How do you grip a protein surface made largely of beta strands, where charged arginines sit close to greasy valines and leucines? Exposed backbone needs hydrogen-bond partners, nonpolar patches favor being covered, and charges are costly to bury alone. That is the problem posed by this target, a UbiC transcription regulator-associated domain-containing protein from Gammaproteobacteria.

The target: MRGKKPDTLWVNKRIVPCPEEVAQQLAVVRGSDVFLLKRIRYVDEDAVSIEESWVPAHLIHDVDAIGVSLYDYFRSQHIFPQRTRSRVSARMPDAEFQAHIQMDSKVPVLVIKQVALDQQQRPIEYSISYCRSDLYVFVCEE

The starting design, a 68-residue minibinder: EDEAEVEFEIDMDNPDDLEKVSATHSESDDFTLELRLKGGRLVITVTAKDDEDDKTRWEFELNPFPPR

All structures and outcomes here come from computation, not experiment. Each mutant makes three swaps in the best design so far, so explanations involving any single swap are inferences.

Predicted binding after M12->P, D54->E and E61->V deteriorates sharply. The binder's loop residue M12 makes a backbone hydrogen bond with target Q82 and rests against target Y71 and P81. Proline, which has no amide hydrogen, loses these contacts. That probably matters most, since the other positions hardly reach the target.

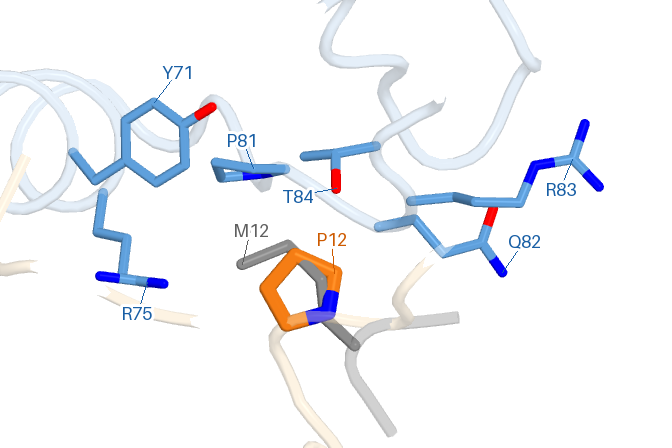
M12->P near target Y71, P81 and Q82, with the old side chain gray, the new one orange and target residues blue. Dashes in these pictures mark polar contacts in a single prediction; the description keeps to bonds found in a majority of the models.

Try F8->P, D13->E and N63->D, and binding drops steeply, per the model, leaving no reliable bound structure. F8, in the binder's first strand, pairs its backbone with target S86, and proline likely breaks that pairing. The two loop positions have little contact to lose.

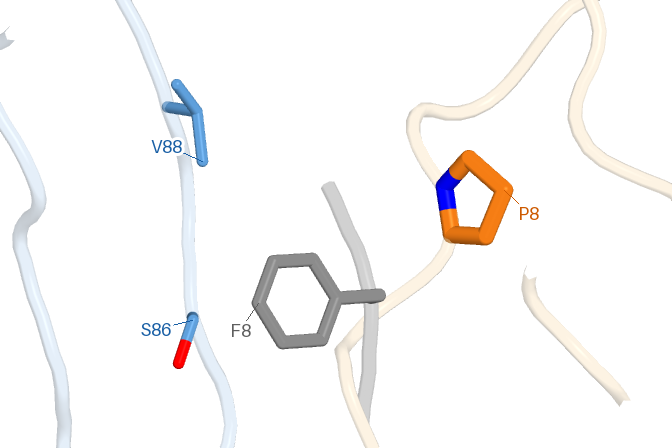
F8->P beside target S86 and V88.

A note on A4->F, E7->K and E9->Y: they greatly weaken predicted affinity, and the binder cannot be placed with confidence. Beforehand, its E7 lies against target R87 and its E9 forms a salt bridge with target R83. Removing both acids and adding a positive charge plausibly clashes with this arginine-rich strand.

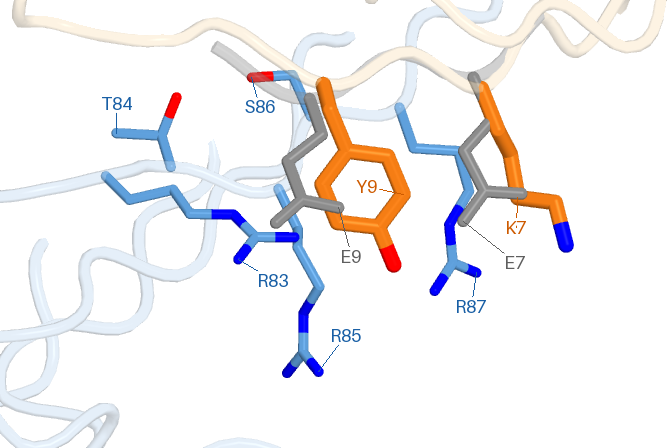
E9->Y and E7->K with target R83, R85 and R87.

The modeled complex suggests that V6->I, W58->F and L62->V tighten binding. In the binder's fifth strand, F58 keeps tryptophan's contacts with target V107 and P108 and adds S133 and F138, so the smaller ring may fit better. Binder I6 preserves the backbone bond to target V88, while V62 makes no steady contact. These swaps carry forward.

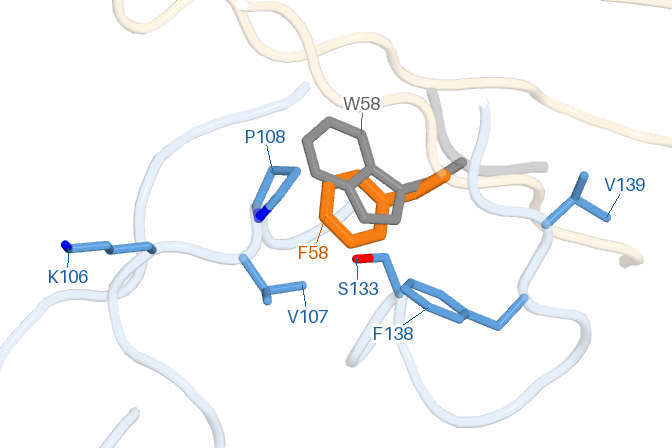
W58->F among target V107, P108, S133 and F138.

Let's talk about A4->Y, E5->Q and F58->I. They hurt predicted binding. The tyrosine gains packing against target S89 and A90, but glutamine gives up a salt bridge to target R87, and isoleucine loses target V107, P108 and F138. A branched side chain seems to cover this patch less well than a ring.

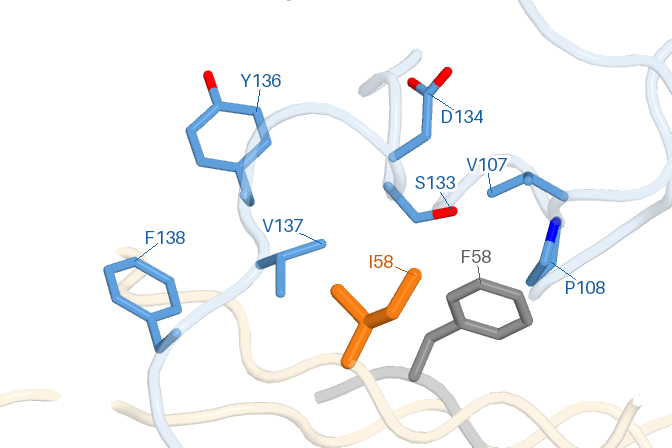
F58->I with target V107, P108, S133 and F138.

Under E7->L, E9->Y and E59->H, predicted affinity goes down. Leucine and tyrosine still lie against the target's arginines, but the binder's E9 salt bridges to target R83 and R85 disappear. Packing apparently cannot replace charge pairing here. Binder position 59 only grazes the target either way.

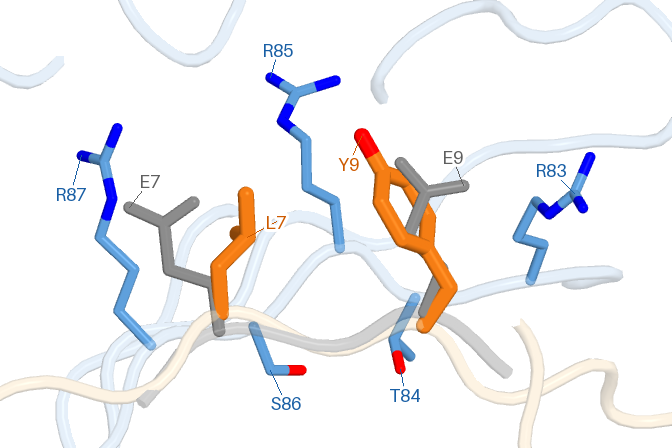
E9->Y and E7->L alongside target R83, R85 and R87.

Computed binding after F8->Y, L35->I and P67->E improves. In the binder's tail, E67 trades a backbone bond to target R41 for a salt bridge with target R75, a plausible gain despite the target's acidic D72 nearby. Binder Y8 keeps phenylalanine's contacts, and I35 has no steady ones. This mutant becomes the best design so far.

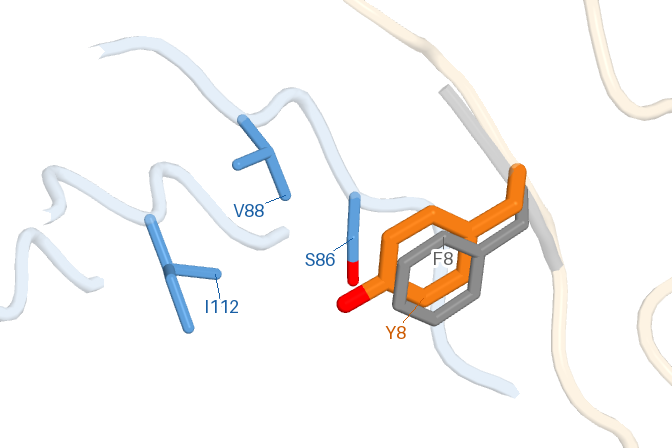
F8->Y near target S86, V88 and I112.

Try R57->I, F58->Y and R68->M, and modeled binding plunges, with no trustworthy complex. The binder's terminal R68 forms salt bridges with target E51 and E125 and hydrogen bonds with target S127 and S129, a network methionine cannot reproduce. The fifth-strand swaps, including a new hydroxyl near target V107 and P108, may also contribute.

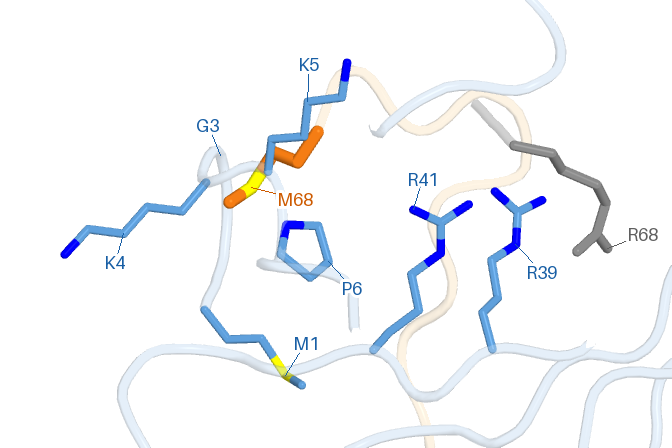
R68->M laid onto the earlier design's pose, with target R39 and R41.

As for A4->V, R41->Y and F65->M, they weaken predicted affinity. The binder's loop residue F65 spreads across target Y71 and P81 through T84, while methionine finds no lasting hold. Losing that ring is the likely cost, as binder positions 4 and 41 make little or no contact.

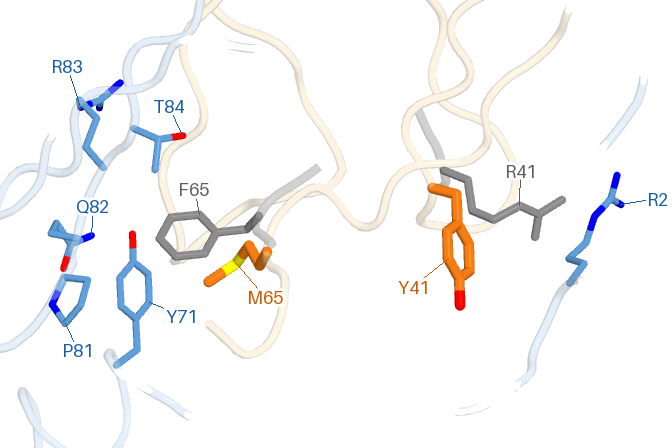
F65->M and R41->Y with target R2, Y71 and P81 through T84.

The modeled complex suggests that I10->T, M12->K and T56->Y tighten binding. Binder positions 10 and 12 keep their backbone bonds to target T84 and Q82. On the fifth strand, Y56 settles against target F138, which threonine only brushes, though that contact need not explain the gain. All three swaps are kept.

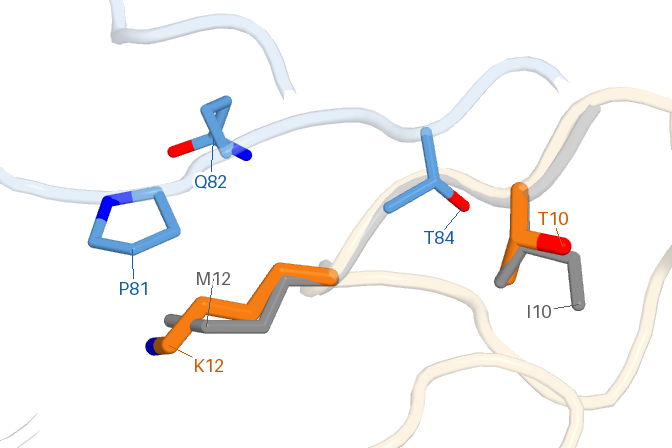
I10->T and M12->K beside target P81, Q82 and T84.

Let's talk about L33->F, E67->D and R68->K. They badly hurt predicted binding, even with every charge preserved. Lysine still pairs with target E125 but loses target E51, S53 and S129, suggesting that arginine's broad, branched tip matters. The aspartate retains the bridge to target R75, and the phenylalanine adds contact with target A90.

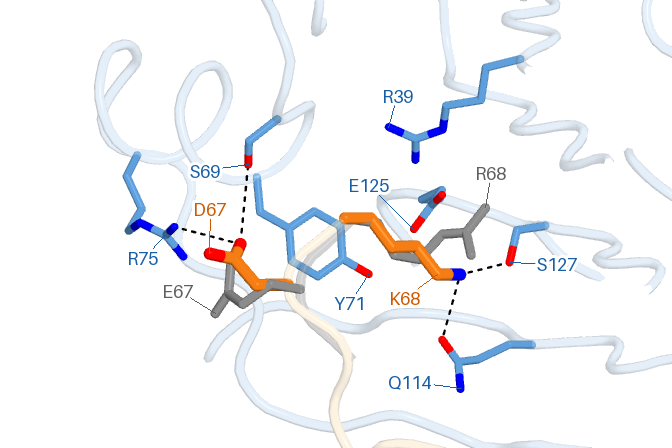
R68->K and E67->D among target Y71, R75, E125 and S127.

Under E3->Q, T10->G and F60->W, computed affinity goes down. The contacts don't explain this: the old ones persist, and tryptophan adds hydrogen bonds to the backbone of target C131 and R132. Glycine's flexibility may destabilize the binder's first strand.

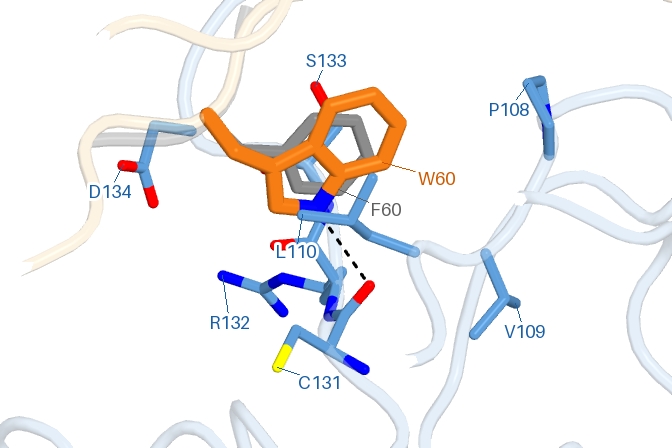
F60->W near target L110, C131 and R132.

Predicted binding after E3->S, D11->S and V62->L remains comparable. The binder loses a hydrogen bond to target S89, a salt bridge to target R83 and firm packing against target I112. These appear dispensable, perhaps partly because binder E9 and E19 also pair with that arginine. The swaps are not kept.

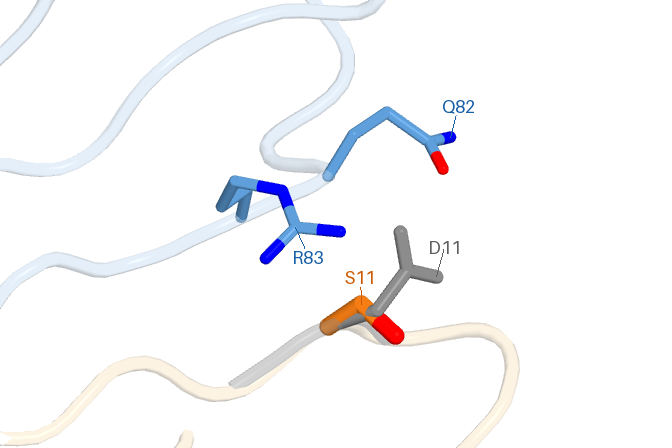
D11->S next to target Q82 and R83.

Try F31->D, F58->W and F65->Y, and binding falls sharply, per the model. The binder's loop residue F31 covers target A90, R91, M92 and P108, a largely nonpolar patch that aspartate abandons. Binder Y65 also loses its hold, while W58 still reaches target V107 and P108. The lost loop packing probably contributes heavily.

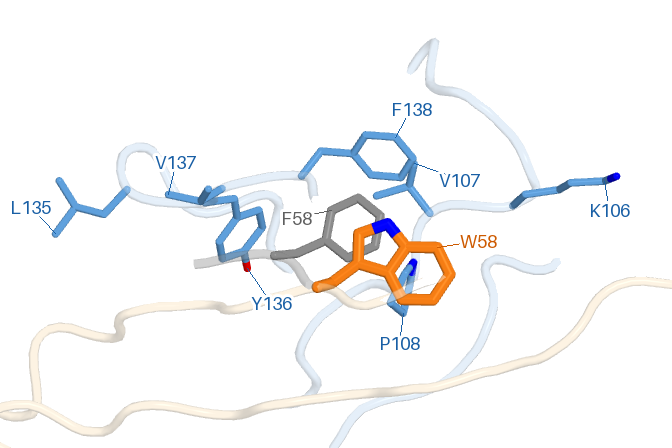
F58->W with target V107, P108 and F138.

A note on E3->D, E5->I and Y56->S: they leave predicted affinity about as is, and the best design so far stands. Isoleucine still lies against target R87, but aspartate lets go of target S89 and serine of target F138. The binder's Y56 ring therefore looks nonessential.

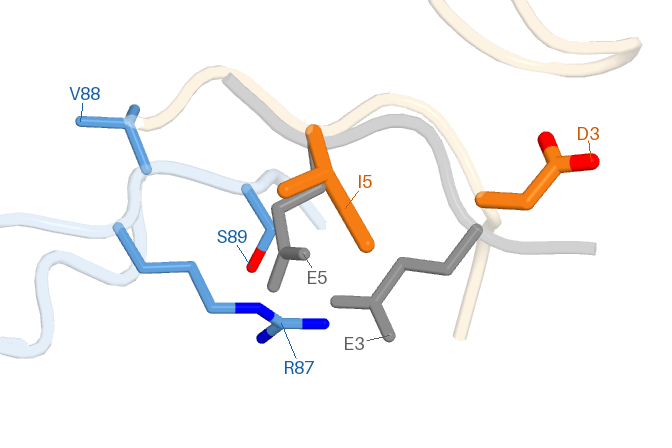
E5->I and E3->D along target R87, V88 and S89.

Modeling suggests that T10->D, E19->D and I44->E greatly loosen binding, and no dependable complex emerges. I44, in the binder's fourth strand, touches target V88 and L110, so glutamate would likely bury a charge. The aspartates could also disturb strand pairing at target T84 and the salt bridge to target R83.

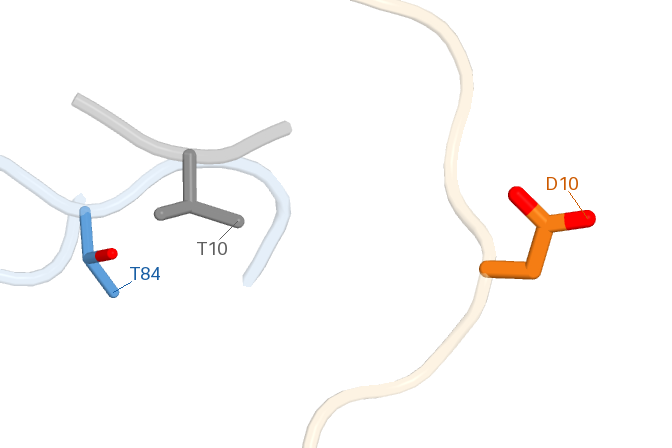
T10->D laid onto the earlier design's pose, beside target T84.

Let's talk about F31->L, K55->P and E67->I. They severely hurt predicted binding, and the binder shifts position. Leucine keeps phenylalanine's partners, but proline erases a fifth-strand backbone bond to target V139 and a salt bridge to target E141. Isoleucine forfeits the bridge to target R75. These polar losses seem the likelier cause.

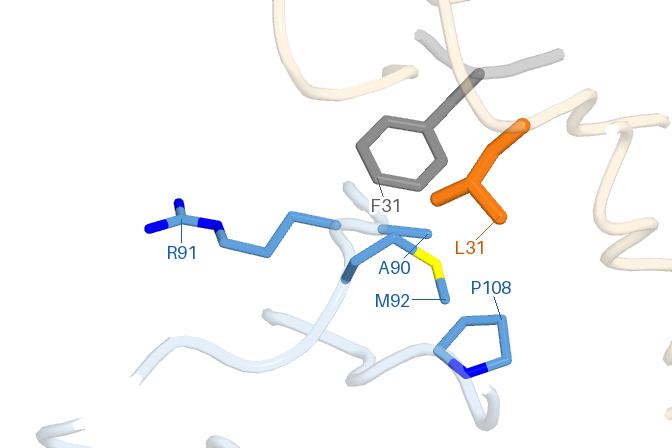
F31->L against target A90, R91, M92 and P108.

The best design overall carries V6->I, F8->Y, I10->T, M12->K, L35->I, T56->Y, W58->F, L62->V and P67->E. It has a confidently modeled interface and is predicted to bind far better than the start.

Its sequence: EDEAEIEYETDKDNPDDLEKVSATHSESDDFTLEIRLKGGRLVITVTAKDDEDDKYRFEFEVNPFPER

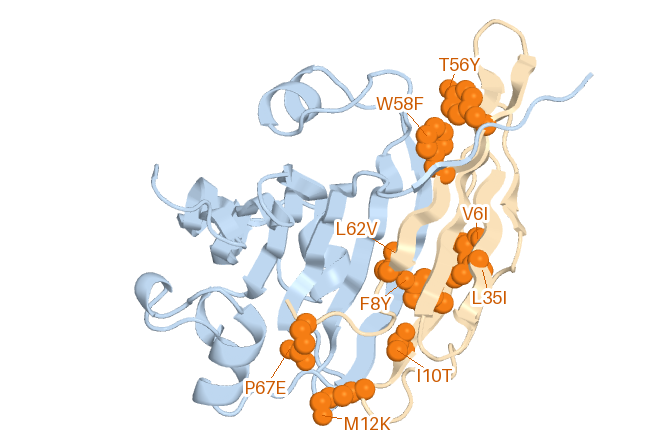
The final complex, with the target pale blue, the binder pale orange and side chains that differ from the start as orange spheres.

What does this target want? The predictions favor backbone pairing along two stretches: binder positions 6, 8, 10 and 12 with target V88, S86, T84 and Q82, and binder positions 55, 57 and 59 with target V139, V137 and L135. They favor nonpolar cover from binder positions 31, 44, 58, 60 and 65, with isoleucine at 44 and phenylalanine at the others. They also favor matched charges: binder E9 facing target R83, binder E67 facing target R75, and arginine at binder position 68 to reach both E51 and E125 on the target.

With the caveat that no swap is tested alone, the predictions argue against proline or glycine in the paired stretches, acids on the nonpolar patches, stripping both acids from binder positions 7 and 9, and treating lysine as a stand-in for the terminal arginine.